Researcher: The target is a polymerase nucleotidyl transferase domain-containing protein from Bacillaceae, possibly just one domain of it.

Its sequence is: MKVLEKQIKESKKFLQEEYGIKKIGIFGSYARNEQQDSSDVDILIESEKALGLEFLSIKYYLEDKLGMKVDLATETMLKPQLREQILKEIVYLWDDTE

The starting minibinder, 79 residues long, is: SLEEYEEYLDYMMKLDESILSIEFLYENRAVVRRILANAESRLASGEVTDRKTRKRLRRIRRKARKLLKKINRLIRERQ

Predicted structure:
């Protein structure tokens, strides 16, 4: 968990400048400390703009940085009820929304 | 790149429909429409003569059309 946090925090300037990412957090099994060795890392992002193809670019960038499979989502991607469930457990690494 | 277009289209087709919001569907419908328009324009122009590239463009056109049909259906279901 702390290694993942450090690696993602090191990417902050790049992600903000290249993709407009305003906040990023870890959820799911890694946030609950229930992960298995083969578990994907669940990551939630929010951007200033719609991402389109850049969504996959961000996913691949994070996978390369972490050396792990990443399950990437955005808040607007998910139906409201699922979004609420995820937000209850999320561990934000940075949140510059405002 | 055309490779990025194809990867995006494939990824979008595999997403779990049950979790997707209508906002996400509208945003990505616009993206898929742009990809389709690009492939159609390049195929129609006659400027792309490389056989491998034309085959990829036709594949992208086909995948984009299929995905748009799916996205439009999902949007209707959520309205």
């Amino acid at each position: 968990m702390k290694v993942l946090e450090k690696q993602i925090k090191e990417s902050k300037k790049f992600l903000q400048e290249e993709y407009g990412i305003k906040k990023i957090g870890i959820f799911g099994s890694y946030a609950r400390n229930e992960q298995q060795d083969s578990s994907d890392v669940d990551i939630l992002i929010e951007s200033e703009k719609a991402l389109g193809l850049e969504f996959l670019s961000i996913k691949y960038y994070l996978e390369d940085k972490l050396g792990m499979k990443v399950d990437l989502a955005t808040e607007t991607m998910l139906k409201p009820q699922l979004r609420e469930q995820i937000l209850k457990e999320i561990v934000y690494l940075w949140d510059d929304t405002e | 790149s055309l490779e990025e277009y194809e990867e995006y289209l494939d990824y979008m087709m595999k997403l779990d429909e049950s979790i997707l919001s209508i906002e996400f569907l509208y945003e990505n419908r616009a993206v898929v429409r742009r990809i389709l328009a690009n492939a159609e324009s390049r195929l129609a122009s006659g400027e792309v003569t490389d056989r491998k590239t034309r085959k990829r463009l036709r594949r992208i056109r086909r995948k984009a059309r299929k995905l748009l049909k799916k996205i439009n259906r999902l949007i209707r279901e959520r309205q």

What is the site like?

Modeller: It includes a largely hydrophobic stretch of the target from Ala50 to Tyr60, facing binder helices 1 and 2, and a segment from Thr76 to Arg83, which pairs with the loop between those helices. The structures and binding outcomes are all predictions, with no measurements behind them.

Researcher: Each round alters the template, meaning the best design so far. What does E4D/E23Y/R78K do?

Modeller: It is predicted to be deleterious. Binder positions 4 and 23 still only graze target Leu53 and Thr76, and binder Lys78 keeps a positive charge near target Lys79. These contacts don't explain the loss.

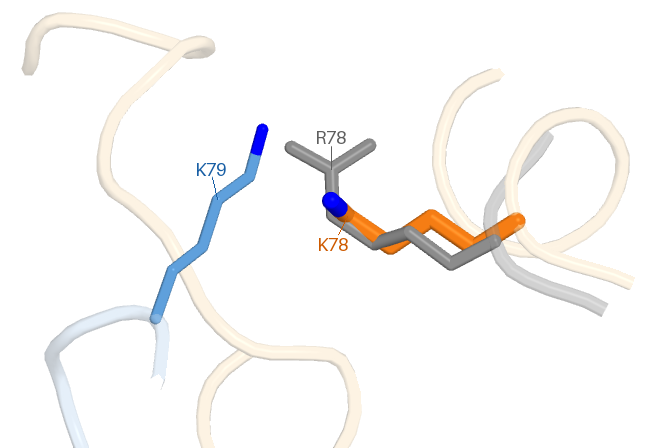
R78K near target Lys79, with the old side chain gray, the new one orange and target residues blue. These views use one predicted model apiece and draw its polar contacts as dashes; the text follows the consensus of the predictions, so the two can differ.

Researcher: And Y11V/F24M/E27V?

Modeller: A large predicted loss, with no reliable placement of the binder. In the template, binder Tyr11 rests against target Phe55, Leu56 and Lys59, while binder Phe24 and Glu27 meet target Met77 and Ala50. Valine is short and a poor helix former, so both packing and helix stability may suffer.

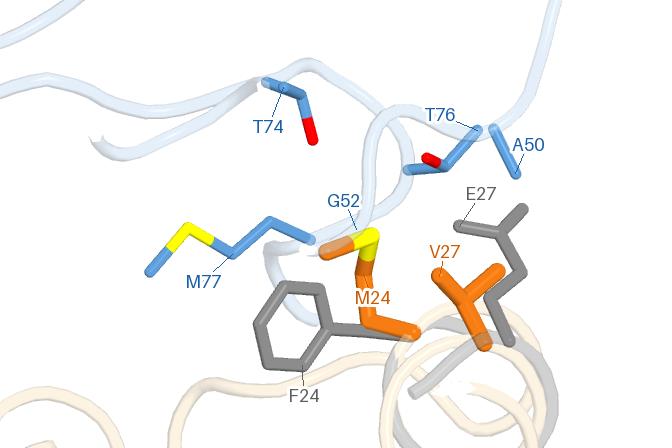
E27V and F24M, overlaid on the template's pose, near target Ala50, Thr76 and Met77.

Researcher: How does E4K/L20F fare?

Modeller: It is predicted to be beneficial and becomes the template. In binder helix 1, Glu4 only brushes target Leu53, whereas Lys4 hydrogen-bonds to target Ser57. Binder Phe20 keeps leucine's contact with target Met77, though binder Leu15 loses its own. Binder Met12 and Val31 gain packing on target Phe55 and Leu53, respectively. Either substitution could be responsible.

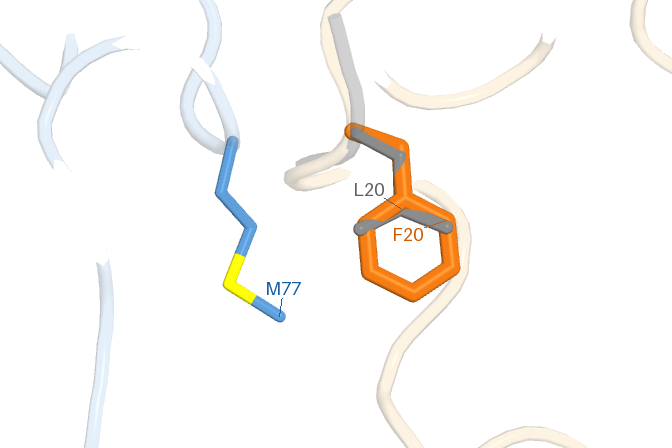
L20F beside target Met77.

Researcher: What about S21G/R34K?

Modeller: That gives a predicted loss. Ser21, in the binder loop, hydrogen-bonds to the backbones of target Thr76 and Met77. Glycine keeps the main-chain bond to Met77 but has no hydroxyl for Thr76, and may loosen the loop. That seems the likelier cause, since binder position 34 has no stable target contact either way.

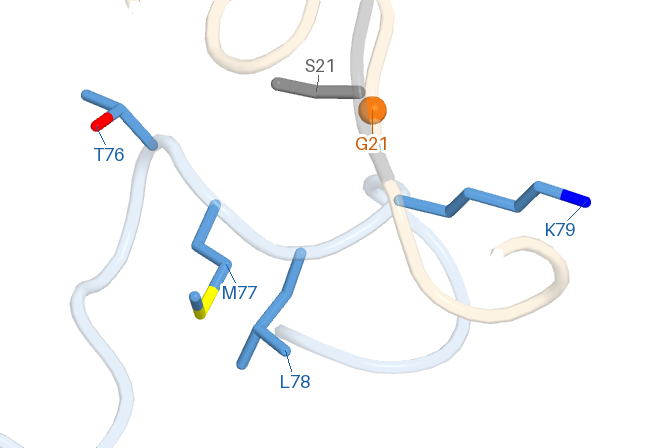
S21G beside target Thr76 and Met77.

Researcher: What comes of Y11M/S18Y/V31F?

Modeller: The combination is predicted to be deleterious. Binder Met11 retains target Phe55 and Leu56 but loses Lys59, and binder Met12 leaves target Phe55. Binder Tyr18 keeps the backbone bond to target Lys79, while binder Phe31 adds target Gly52 to its Leu53 contact. That addition may not repay the packing lost along helix 1.

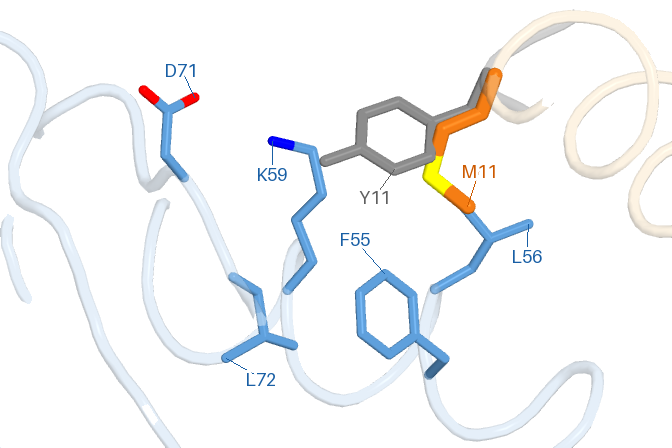
Y11M among target Phe55, Leu56 and Lys59.

Researcher: And I19M/F20L, both in the loop?

Modeller: A predicted loss. Binder Ile19 lies against target Leu78 and Leu82; methionine keeps Leu78 and the main-chain bond to target Lys79 but misses Leu82. Binder Leu20 still meets target Met77, joined by binder Leu15, while binder Met12 and Val31 lose contacts. Branched isoleucine may fit the leucine pair better, though this round doesn't isolate it.

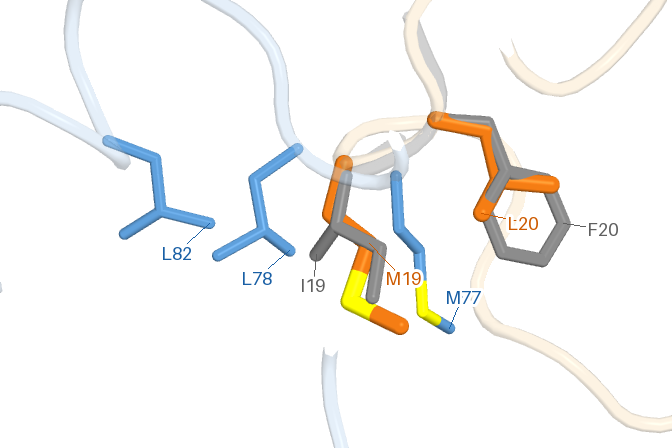
I19M and F20L with target Met77, Leu78 and Leu82.

Researcher: What does K4S/S18D/F24Y give?

Modeller: It is predicted to be neutral, so the template stays. Binder Ser4 lacks lysine's bond to target Ser57, and binder Val31 leaves target Leu53. Binder Asp18 and Tyr24 preserve the contacts with target Lys79 and Met77. Either the lost interactions matter little or the other changes compensate.

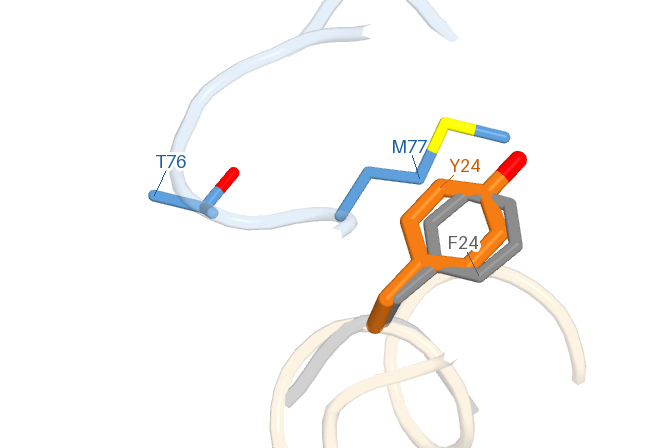
F24Y beside target Thr76 and Met77.

Researcher: How about I19P/R78E?

Modeller: It is predicted to be strongly deleterious, and the binder's position becomes uncertain. Proline has no amide hydrogen and restricts the backbone, so it may disrupt binder Ile19's pairing with target Lys79. Glu78 in binder helix 3 should relieve repulsion from that lysine, but any benefit is hidden.

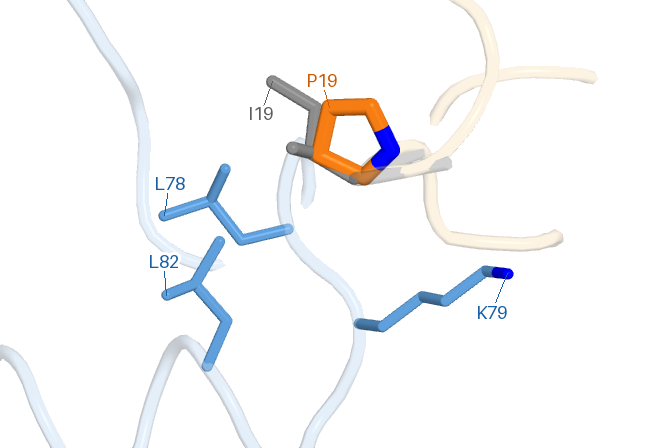
I19P with target Leu78, Lys79 and Leu82.

Researcher: And F20L/N28Q?

Modeller: A predicted gain, and both substitutions enter the template. In binder helix 2, Asn28 has no lasting contact, but glutamine, one methylene longer, hydrogen-bonds to the backbone of target Leu51. Binder Leu20 stays on target Met77. Binder Tyr8, Leu15 and Glu27 pick up target Gly52, Met77 and Ala50, respectively, while binder Met12 and Val31 lose packing. The new bond is a plausible cause, though not an isolated one.

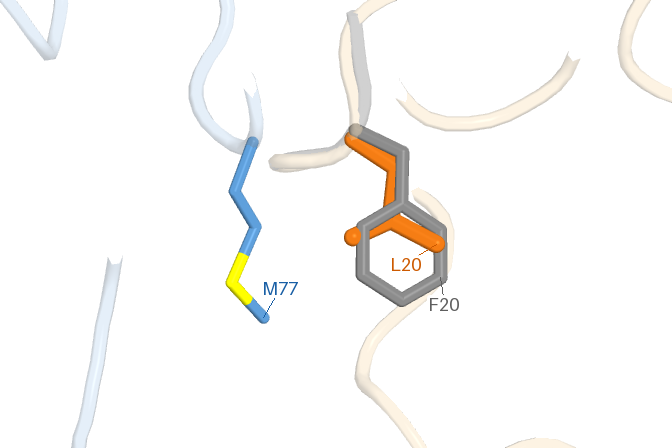
F20L beside target Met77.

Researcher: What happens with Y5A/S18D/F24Y?

Modeller: The predicted effect is neutral, and nothing is carried forward. Binder Ala5 gives up most of tyrosine's contact with target Leu53, while binder Asp18 and Tyr24 maintain the contacts with target Lys79 and Met77. The ring at binder position 5 may be dispensable, or its removal may be offset.

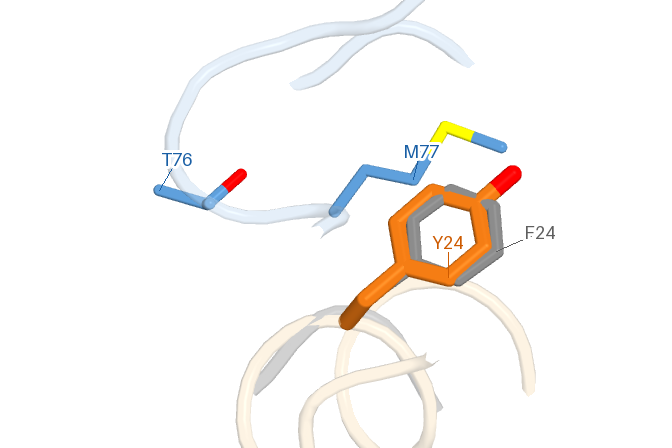
F24Y with target Thr76 and Met77.

Researcher: And S18D/F24Y/A30P?

Modeller: This set is predicted to be beneficial and becomes the template. Binder Asp18 and Tyr24 keep the same partners, and binder position 30 has no persistent contact before or after. Binder Glu27 gains a hydrogen bond to target Thr76, while binder Leu15 and Leu20 ease off target Met77. Proline might adjust helix 2, but the earlier rounds with S18D/F24Y carry other substitutions, so it cannot take sole credit.

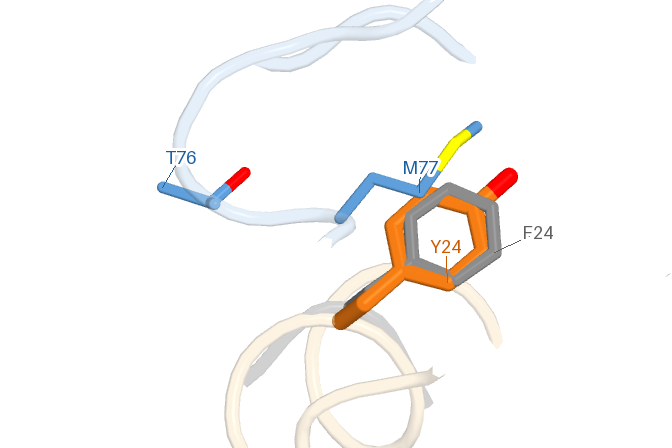
F24Y next to target Thr76 and Met77.

Researcher: What does K4L/E27I do?

Modeller: It brings a predicted loss. Binder Lys4 by now only skims the target, and Leu4 settles against target Leu53. However, binder Ile27 loses glutamate's packing on target Ala50 and its bond to Thr76, and binder Val31 leaves target Gly52. Those losses may outweigh the added packing, which includes binder Leu15 and Leu20 returning to target Met77.

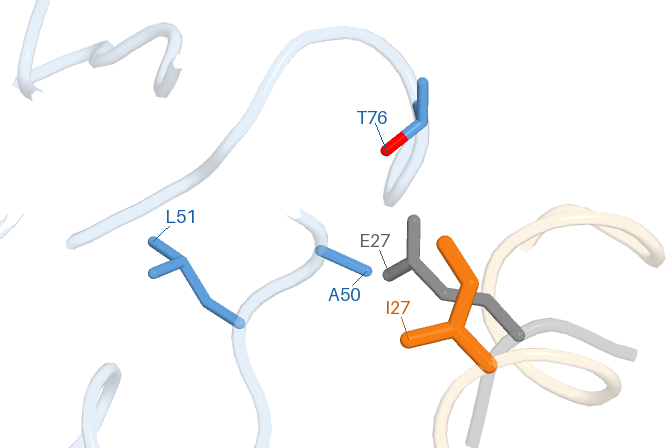
E27I near target Ala50, Leu51 and Thr76.

Researcher: How does Y11M/L20W fare?

Modeller: A large loss is predicted. Binder Met11 again misses target Lys59, while binder Trp20, like leucine, only grazes target Met77 and Lys79. Binder Lys4 regains its bond to target Ser57. Tyrosine's ring may suit the aliphatic stem of target Lys59 better, but the contacts don't explain so large a drop.

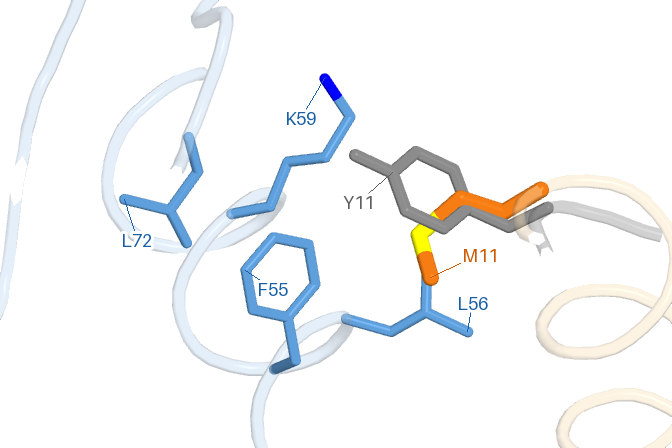
Y11M with target Phe55, Leu56, Lys59 and Leu72.

Researcher: What about K4E/S21G/Y24R?

Modeller: That is predicted to be strongly deleterious, with no dependable bound arrangement. It removes the binder hydroxyl that bonds to target Thr76, replaces the ring on target Met77 with a charged chain, and reverses the charge near target Ser57. Any of these could contribute.

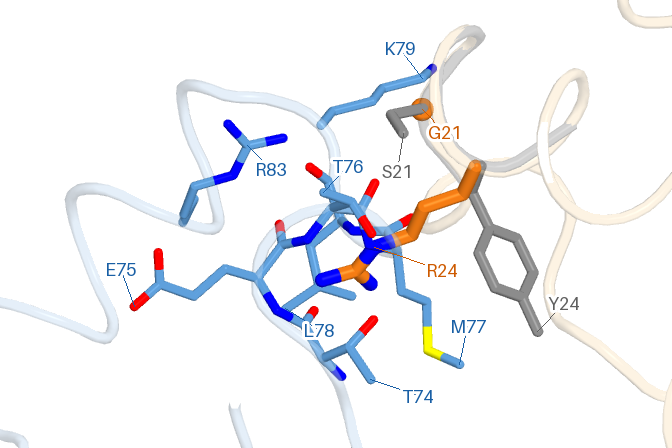
Y24R and S21G, overlaid on the template's pose, near target Thr76, Met77 and Arg83.

Researcher: And E23A/E27W/V31L, all in helix 2?

Modeller: A large predicted loss. Binder Ala23 cannot form Glu23's salt bridge with target Arg83. Binder Trp27 keeps target Ala50 but drops the Thr76 bond, and binder Leu31 stays on target Gly52. Binder Gln28 and Tyr8 also lose target Leu51 and Gly52. Renewed packing around target Met77 apparently cannot replace these interactions.

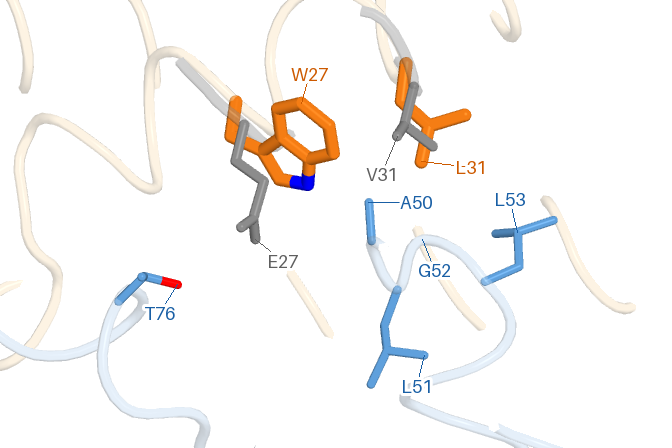
E27W and V31L near target Ala50, Gly52 and Thr76.

Researcher: What comes of E7L/S21G?

Modeller: The pair is predicted to be deleterious. Binder position 7 remains marginal beside target Leu56. Binder Gly21 again lacks the side-chain bond to target Thr76, and binder Ile19 slips off target Leu78. Binder Tyr24 and Glu27 gain contacts with target Thr76, seemingly too little to compensate.

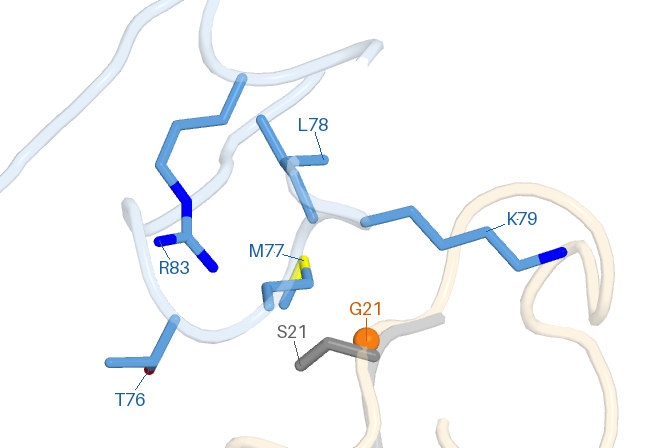
S21G with target Thr76, Met77 and Leu78.

Researcher: And S21W/E23D?

Modeller: A predicted loss. Binder Trp21 keeps the main-chain bond and spreads over target Leu78, Lys79 and Pro80, but forfeits the bond to target Thr76. Binder Asp23, shorter than glutamate, no longer reaches target Arg83. The polar links may be worth more than the added surface.

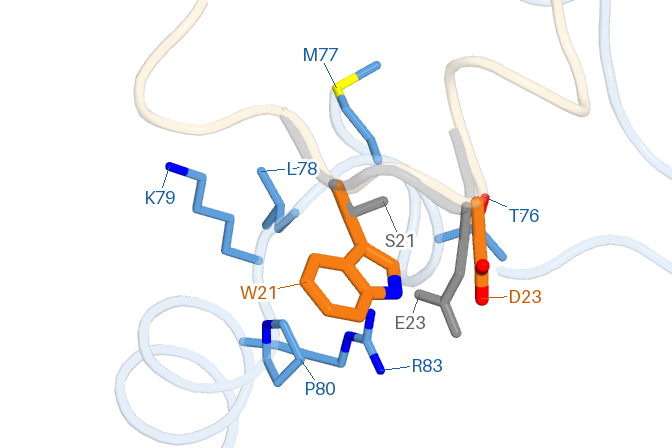
S21W and E23D near target Thr76, Pro80 and Arg83.

Researcher: What does K4A/L20E give?

Modeller: It is predicted to be deleterious. Both positions touch the target only lightly before and after, yet binder Tyr11 loses target Lys59 and binder Ile19 loses target Leu78. The effect may be indirect, through a shift in how the binder sits.

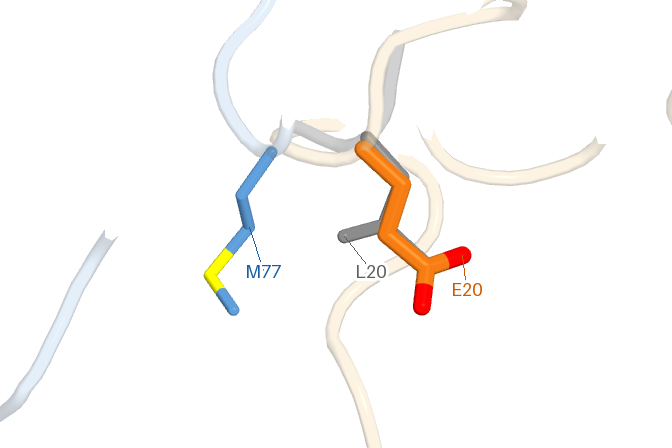
L20E beside target Met77.

Researcher: Which design comes out best overall?

Modeller: The one carrying E4K/S18D/F24Y/N28Q/A30P, with position 20 back to leucine. It shows a large predicted gain over the start and a confidently modelled interface.

Its sequence is: SLEKYEEYLDYMMKLDEDILSIEYLYEQRPVVRRILANAESRLASGEVTDRKTRKRLRRIRRKARKLLKKINRLIRERQ

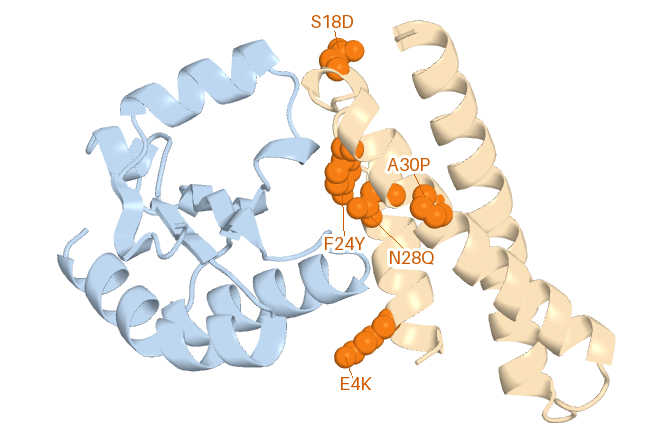
The final complex, with the target pale blue, the binder pale orange and side chains that differ from the start as orange spheres.

Researcher: So what does this target want from a binder?

Modeller: The predictions favor hydrophobic packing framed by well-placed polar groups, though every round combines substitutions, so individual preferences are inferences. In binder helix 1, they favor aromatic Tyr8 over target Gly52 and Leu53, and Tyr11 across target Phe55, Leu56 and Lys59. In the binder loop, they favor main-chain pairing with target Met77 and Lys79, branched Ile19 against target Leu78 and Leu82, and Ser21's hydroxyl on target Thr76.

In binder helix 2, they favor an aromatic ring at position 24 on target Met77, plus long polar side chains: Glu23 for target Arg83, Glu27 for target Thr76 and Gln28 for the backbone of target Leu51. They disfavor combinations that remove the binder's ring at position 11, put proline at 19 or glycine at 21, or trade those glutamates for shorter or hydrophobic residues.